# Side-chain swaps in a minibinder against a putative pre-16S rRNA nuclease

The target was a putative pre-16S rRNA nuclease from the Bacteroidota/Chlorobiota group, possibly a single domain of it.

Target sequence: MRLIGLTDKGRLLGLDIGAKRCGLAWTDRMQMIPSVVGTYSQQGLKAKLLEHVAEEPPPGIAGFVLGWPLQADGSPSTSMHEVVAFDAWLKKTFPAIPIHHQDEFGSSQEAMQWMVESGIPRGKRAQKGAVDSTAAAVILQRYLQQHG

Starting binder, 65 residues: NEELKEELKEIYKDIAIVKRVLERYPGRLTPQQIKQAKELLQELQEEHFMLALYIKYVEEEEENQ

Folding the sequences together gives this model.
Amino acid sequence: MRLIGLTDKGRLLGLDIGAKRCGLAWTDRMQMIPSVVGTYSQQGLKAKLLEHVAEEPPPGIAGFVLGWPLQADGSPSTSMHEVVAFDAWLKKTFPAIPIHHQDEFGSSQEAMQWMVESGIPRGKRAQKGAVDSTAAAVILQRYLQQHG
Amino acid sequence: NEELKEELKEIYKDIAIVKRVLERYPGRLTPQQIKQAKELLQELQEEHFMLALYIKYVEEEEENQ
């Protein structure tokens, strides 16, 4: 007898795109808990996304949650340009996977606050990419709260 | 220069990932995804080559001082 009600929604992947470093987070397959995956260059992130999409068992990756600077300061930010370019690459490469744009305002500050409140030592919080990967998890948490 | 060598190692790891994806999962990828993976591989290989050349140049300049 197969268990009915074991609903696998598939993982969401949270993306915090920066000019030099990008954060990656994901949910569990039930889409309840965001967790940090890692930090990469933009090209390294593309490599990881290709790998994760290819490896994920059915129903596959359910969606991307891409941090979106809705209230950029009006400067021609490298981050805004990089986010728009990355969005285009995702649409081209994974047209069957939905992309959700999530407001990321204050996500880096919130990520640092989370690490402090969780008791993560100062040295680990200062490590390369810690804020970026945690910010990706914050982006996912915001999305889940708004759509859960 | 140790920072540059670490960057080179990261690029090498990324190359290995893309090669593995193309070798192990070709039936799991659409033709468009294969195209994007191959373009990414080429970009990574070019960046690796150029960075390795730059590191060699910097080390040679240091030796000539």
């Amino acid at each position: 007898m197969r268990l009915i009600g074991l609903t696998d929604k598939g993982r969401l992947l949270g993306l915090d795109i920066g000019a030099k470093r990008c954060g990656l987070a994901w949910t569990d397959r039930m889409q309840m808990i965001p967790s940090v995956v890692g930090t990469y260059s933009q090209q390294g992130l593309k490599a990881k996304l290709l790998e994760h999409v290819a490896e994920e068992p059915p129903p596959g990756i359910a969606g991307f949650v891409l941090g979106w600077p809705l209230q950029a300061d009006g400067s021609p930010s490298t981050s805004m340009h990089e986010v728009v370019a990355f969005d285009a690459w995702l649409k081209k490469t994974f047209p069957a996977i939905p992309i959700h744009h999530q407001d990321e305002f204050g996500s880096s500050q919130e990520a640092m606050q989370w690490m402090v409140e969780s008791g993560i030592p100062r040295g680990k919080r200062a490590q390369k990419g810690a804020v970026d990967s945690t910010a990706a998890a914050v982006i996912l948490q915001r999305y889940l709260q708004q759509h859960g | 220069n140790e920072e540059l060598k670490e960057e080179l190692k990261e690029i090498y790891k990324d190359i290995a990932i893309v090669k593995r994806v193309l070798e192990r999962y070709p039936g799991r990828l659409t033709p468009q995804q294969i195209k994007q993976a191959k373009e990414l591989l080429q970009e990574l290989q070019e960046e690796h080559f150029m960075l390795a050349l730059y590191i060699k140049y910097v080390e040679e300049e240091e030796e000539n001082q």

The target's site was mostly helical. One stretch ran from Gln43 to Glu55, a second supplied Trp89, Lys92 and Thr93, and loops added Arg21, Phe94 and Lys128. The binder met this surface with two helices.

All structures and binding outcomes here were computed, and none was measured. Each variant was built on, and compared with, the best design so far, called the template.

## I17K+Q33L+Q36W

The predicted verdict on I17K+Q33L+Q36W was much weaker binding. In the template, Ile17 packed against target Ala47 and Glu51, Gln33 hydrogen-bonded to the backbone of target Thr93, and Gln36 to target Trp89. The variant could not be placed reliably, and no single swap could be blamed.

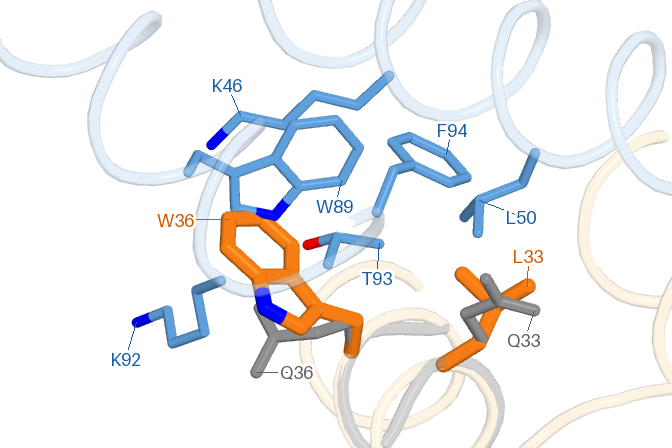
Q33L and Q36W overlaid on the template's pose near target Trp89, Thr93 and Phe94, with old side chains gray, new ones orange and target residues blue. Dashes in these pictures mark polar contacts in a single prediction; the text follows the consensus of the predictions, so the two can differ.

## A37E

The A37E variant was judged far worse in predicted binding. Ala37 had just grazed target Leu50, whereas Glu37 found no steady partner and the binder adopted a different pose. A longer, charged side chain probably fitted badly beside that leucine.

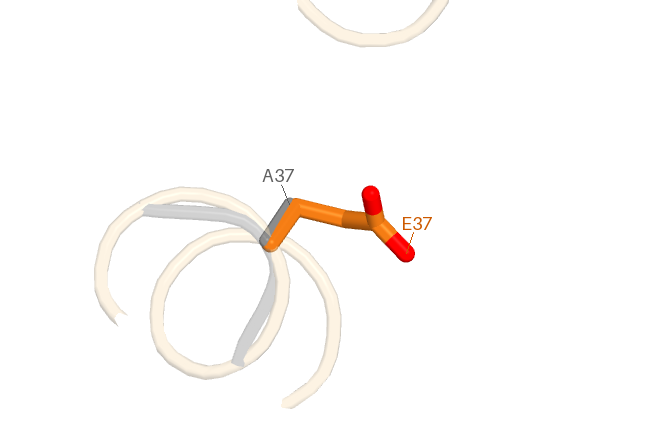
A37E with the old binder overlaid on the new pose, and no target residue close enough to draw.

## L40I

Swapping in L40I left predicted binding about the same. Leu40 had rested on target Gln43, Lys46 and Ala47; Ile40 kept Lys46 and reached Trp89. Binder Gln33 gained packing on target Leu50, while binder Glu10 lost its salt bridge to target Arg21. Gains and losses perhaps cancelled, and leucine stayed.

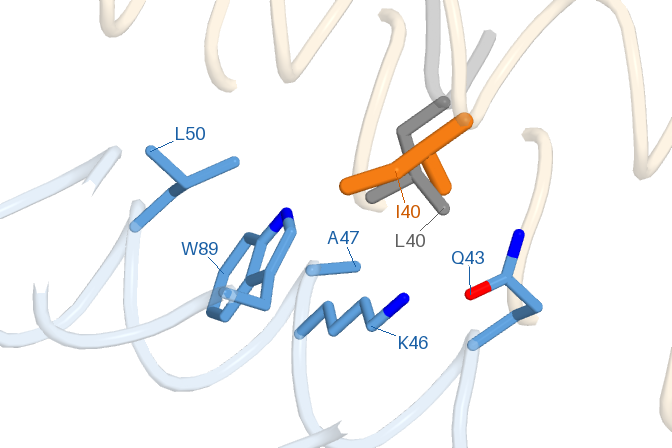
L40I among target Gln43, Lys46, Ala47, Leu50 and Trp89.

## Y25K

With Y25K in place, the binder was predicted to fall far short of the template. Tyr25 had covered target Ala54 and Glu55 and hydrogen-bonded to the latter. Lysine could in principle pair with that glutamate, yet no dependable pose emerged, suggesting that the ring offered more than a complementary charge could.

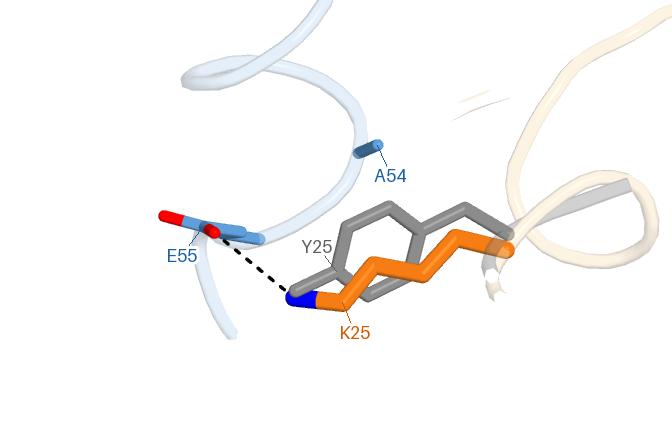
Y25K beside target Ala54 and Glu55.

## D14S

For D14S, the computed verdict was improved binding. Asp14 had packed on target Gly44, while Ser14 only brushed Gly44 and Ala47. Glycine lets a partner helix approach closely, and a small neutral residue may cost less to bury there than a carboxylate. This variant became the template.

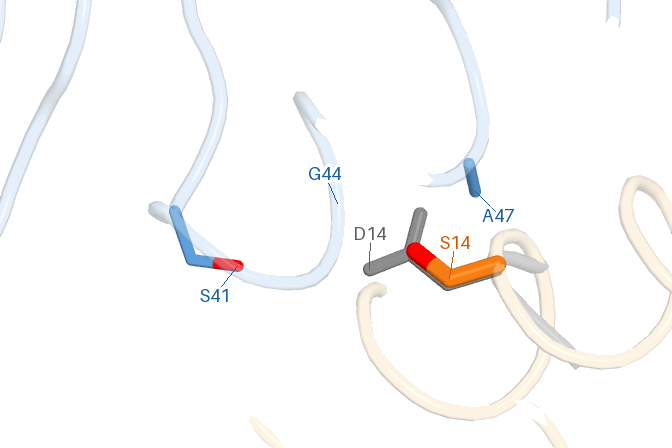
D14S near target Ser41, Gly44 and Ala47.

## E3N+V21L+R28H

The E3N+V21L+R28H variant was predicted to bind much worse. Position 3 had no steady contact either way. Leu21 added target Leu50 to valine's contact with Glu51, but binder Tyr25 slipped off target Ala54. His28 packed on Ala54 without arginine's hydrogen bonds to the target backbone. Which change mattered most was unresolved.

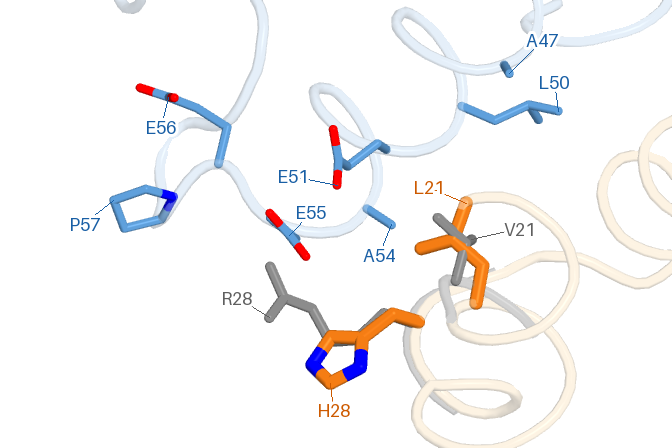
V21L and R28H along target Leu50, Glu51, Ala54 and Glu55.

## S14I

Introducing S14I gave a weaker predicted binder. Ile14 packed on target Gln43 and Gly44, where serine had made only light contact, and the hydrogen bond to Gln43 passed from binder Glu43 to binder Glu47. The extra packing did not pay, plausibly because a branched side chain crowded this close approach.

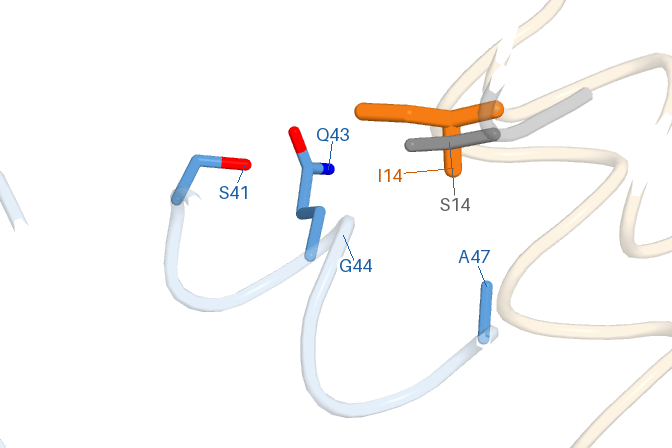
S14I near target Gln43, Gly44 and Ala47.

## Q32E+Q42E+E43D

Carrying Q32E+Q42E+E43D, the binder appeared in the model to outbind the template. Glu32 packed on target Lys92 as glutamine had, position 42 still lacked a steady contact, and the shorter Asp43 gave up the hydrogen bond to target Gln43. Added negative charge may have suited the site's lysines, but no new salt bridge appeared and no swap was tested alone. All three joined D14S in the template.

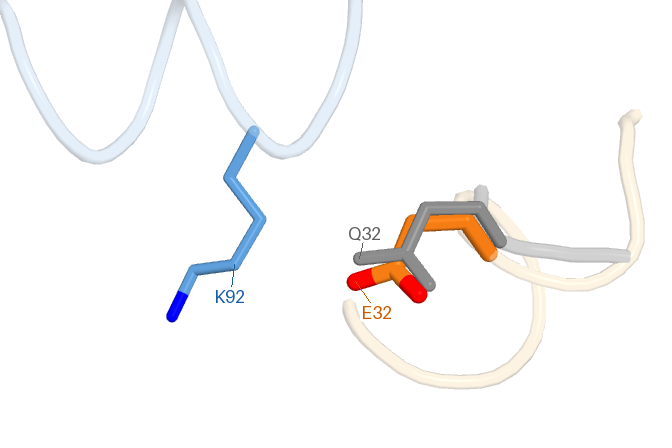
Q32E beside target Lys92.

## R28I

The predicted verdict on R28I was essentially unchanged binding. Arg28 had hydrogen-bonded to the backbone of target Ala54, which Ile28 scarcely reached. That bond therefore seemed dispensable, although the template kept arginine.

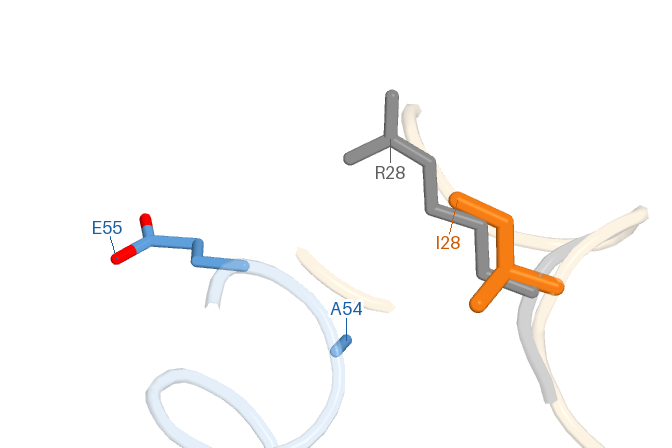
R28I near target Ala54 and Glu55.

## A16R+I17T+V21L

The A16R+I17T+V21L variant was judged worse in modelled binding. Position 16 made no steady contact, and Thr17 kept isoleucine's partners, target Ala47 and Glu51, with less nonpolar surface. Leu21 again reached target Leu50, and binder Tyr25 again lost target Ala54. The repetition hinted that leucine displaced the tyrosine, though V21L was never isolated.

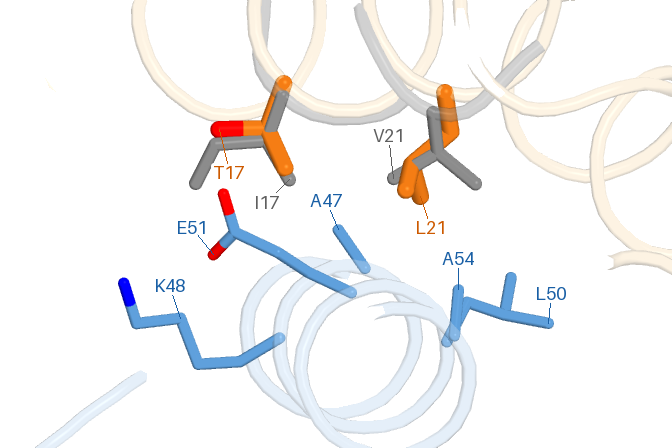
I17T and V21L facing target Ala47, Leu50, Glu51 and Ala54.

## S14Y+Q33K+E47Y

Swapping in S14Y+Q33K+E47Y left a far weaker predicted binder, with no trustworthy pose. Tyrosines replaced residues that had only skimmed target Gly44, Ala47 and Gln43, and lysine replaced the glutamine that lay on target Thr93 and Phe94. Crowding at position 14 would agree with S14I, but the other swaps could also have been responsible.

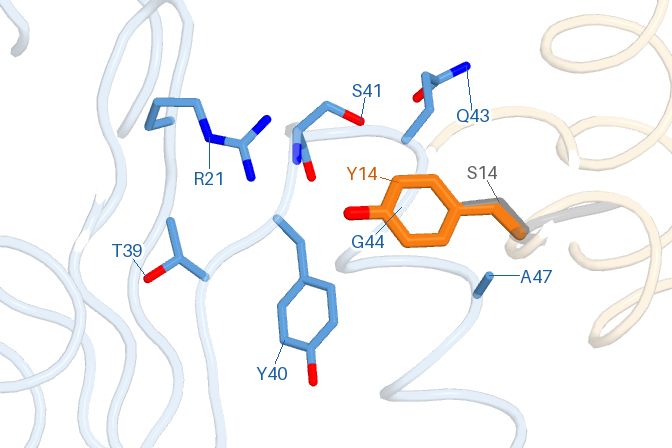
S14Y overlaid on the template's pose near target Gln43, Gly44 and Ala47.

## E32D+L40S+D43L

With E32D+L40S+D43L, the binder was predicted to underperform the template badly, and its placement was uncertain. The swaps shortened the side chain on target Lys92, removed the leucine against target Gln43, Lys46 and Ala47, and put a nonpolar group by Gln43. Losing the packing of Leu40 was a plausible but unproven cause.

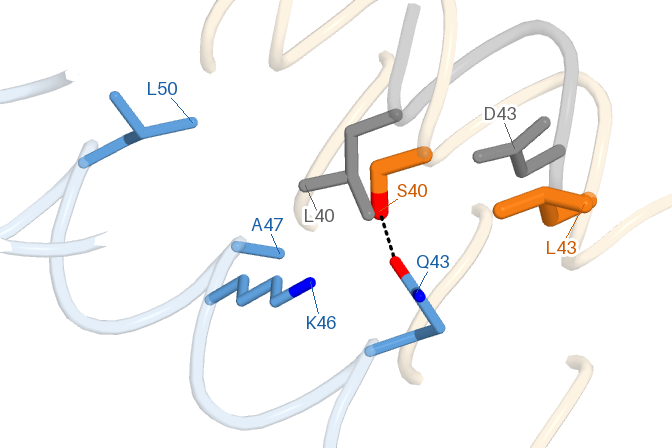
L40S and D43L near target Gln43, Lys46, Ala47 and Leu50.

## Q36A

For Q36A, the computed verdict was steady binding. Ala36 lost the hydrogen bond to target Trp89 but still packed on Thr93, and binder Leu29 settled against target Ala54. Such a hydrogen bond may gain little over bonding to water. The template retained Gln36.

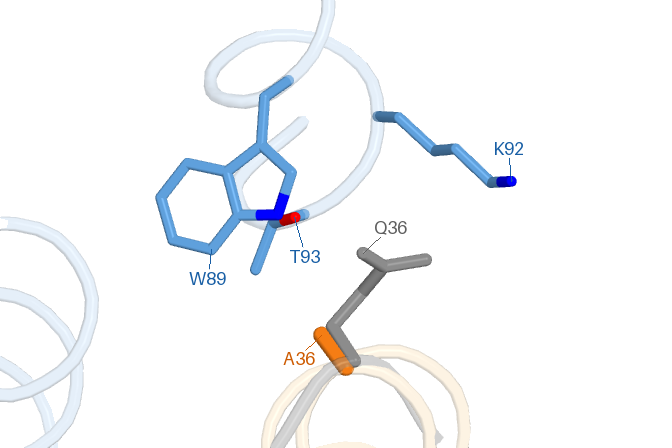
Q36A beside target Trp89, Lys92 and Thr93.

## A37L

The A37L variant was predicted to bind far worse. Replacing the alanine next to target Leu50 left no reliable pose. Since both a charged and a hydrophobic replacement fared badly, size was the likelier problem: a light contact need not mean spare room.

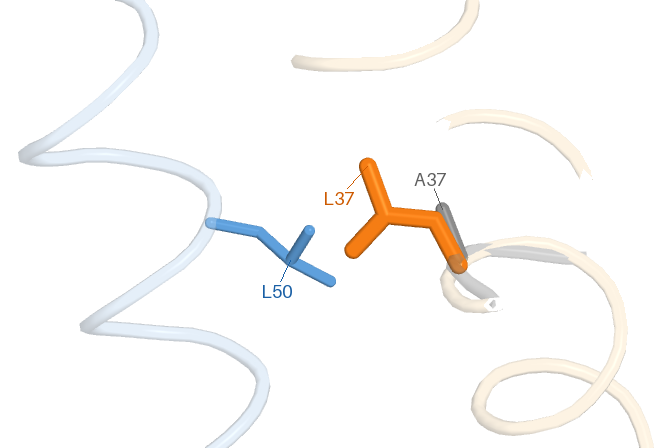
A37L overlaid on the template's pose beside target Leu50.

## E10Y+R20K+E32R

Introducing E10Y+R20K+E32R greatly weakened predicted binding. Tyr10 lost the salt bridge to target Arg21. Lys20 kept arginine's bridge to target Glu51 and added Glu55, while Arg32 hydrogen-bonded to the backbone of target Lys92 and spread onto Thr93 and Pro95. Despite these gains, removing acids near basic target residues may have been costly.

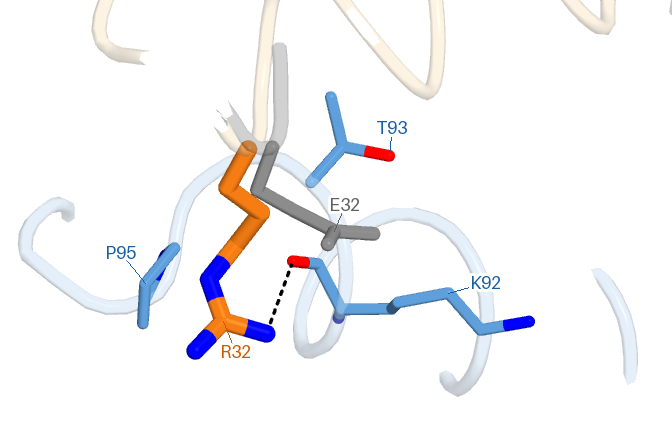
E32R against target Lys92, Thr93 and Pro95.

## E10A+Y25H+R28Y

With E10A+Y25H+R28Y, the binder appeared to trail the template in predicted binding. Ala10 could not pair with target Arg21, and Tyr28 had no steady contact. His25 still packed on target Ala54 and Glu55 but lacked tyrosine's hydrogen bond, and binder Gln33 left target Phe94. These losses could not be weighed separately.

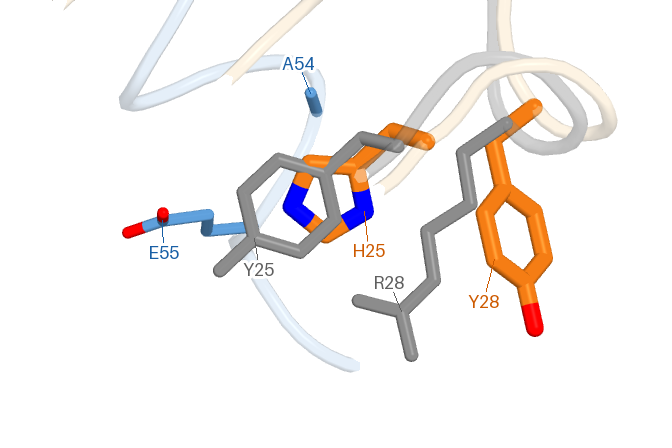
Y25H and R28Y near target Ala54 and Glu55.

## L29M

The predicted verdict on L29M was little change. Leu29, in the binder's loop, had only grazed target Ala54, and Met29 made no steady contact, while binder Val21 picked up target Leu50. The position seemed peripheral, and leucine was kept.

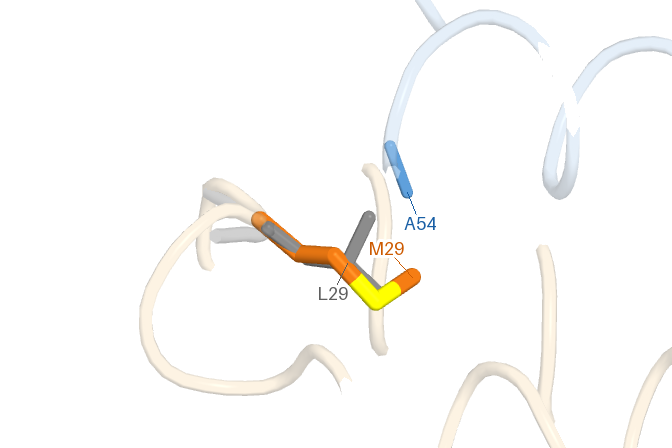
L29M near target Ala54.

## E3Q+I17L+R28P

The E3Q+I17L+R28P variant was judged a weaker binder by prediction. Position 3 still just brushed target Lys128, and Leu17 added target Lys48 to isoleucine's contacts. Pro28 lost the hydrogen bond to target Ala54, a loss that R28I had tolerated. Proline might have strained the helix, but the contacts did not settle the cause.

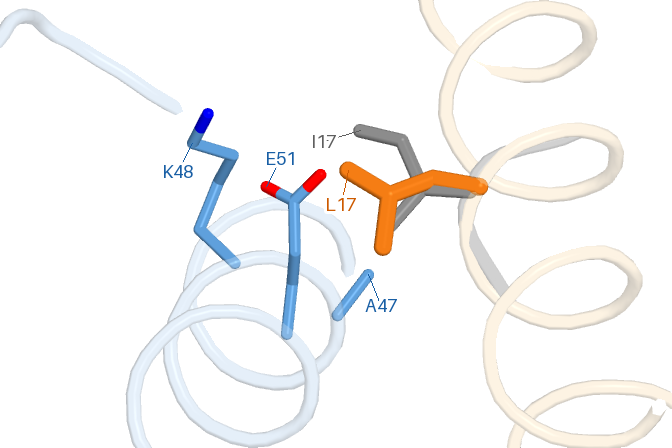
I17L against target Ala47, Lys48 and Glu51.

## What the target wants from a binder

The best design carried D14S+Q32E+Q42E+E43D. It was predicted to bind far better than the start, with a confidently modelled interface.

Final sequence: NEELKEELKEIYKSIAIVKRVLERYPGRLTPEQIKQAKELLEDLQEEHFMLALYIKYVEEEEENQ

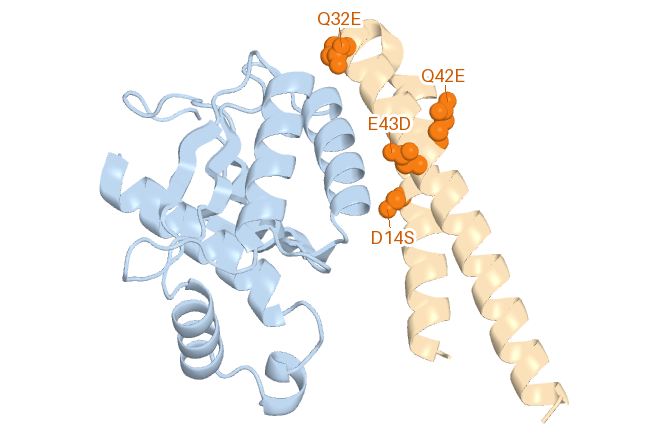
The final complex, with the target pale blue, the binder pale orange and side chains that differ from the start as orange spheres.

On the binder's first helix, the predictions favored Tyr25, with its ring over target Ala54 and its hydroxyl bonded to Glu55. Binder Ile17, Val18 and Val21 supplied nonpolar packing along target Ala47 and Glu51. Binder Glu10 and Arg20 paired with target Arg21 and Glu51, respectively, though neither was swapped alone.

On the second helix, the predictions favored a branched hydrophobic residue at position 40, near target Lys46, where leucine and isoleucine did equally well. Binder Gln33 anchored to target Thr93 and Phe94 and was replaced only alongside other swaps. Acidic Glu32, Glu42 and Asp43 were favored as a set. Binder positions 28, 29 and 36 each tolerated a single swap.

The clearest things to avoid, by these predictions, were lysine at binder position 25 and bulk at positions 14 and 37. Small serine suited the approach to target Gly44, and alanine suited the space beside target Leu50. Added contacts alone were a poor guide to predicted binding.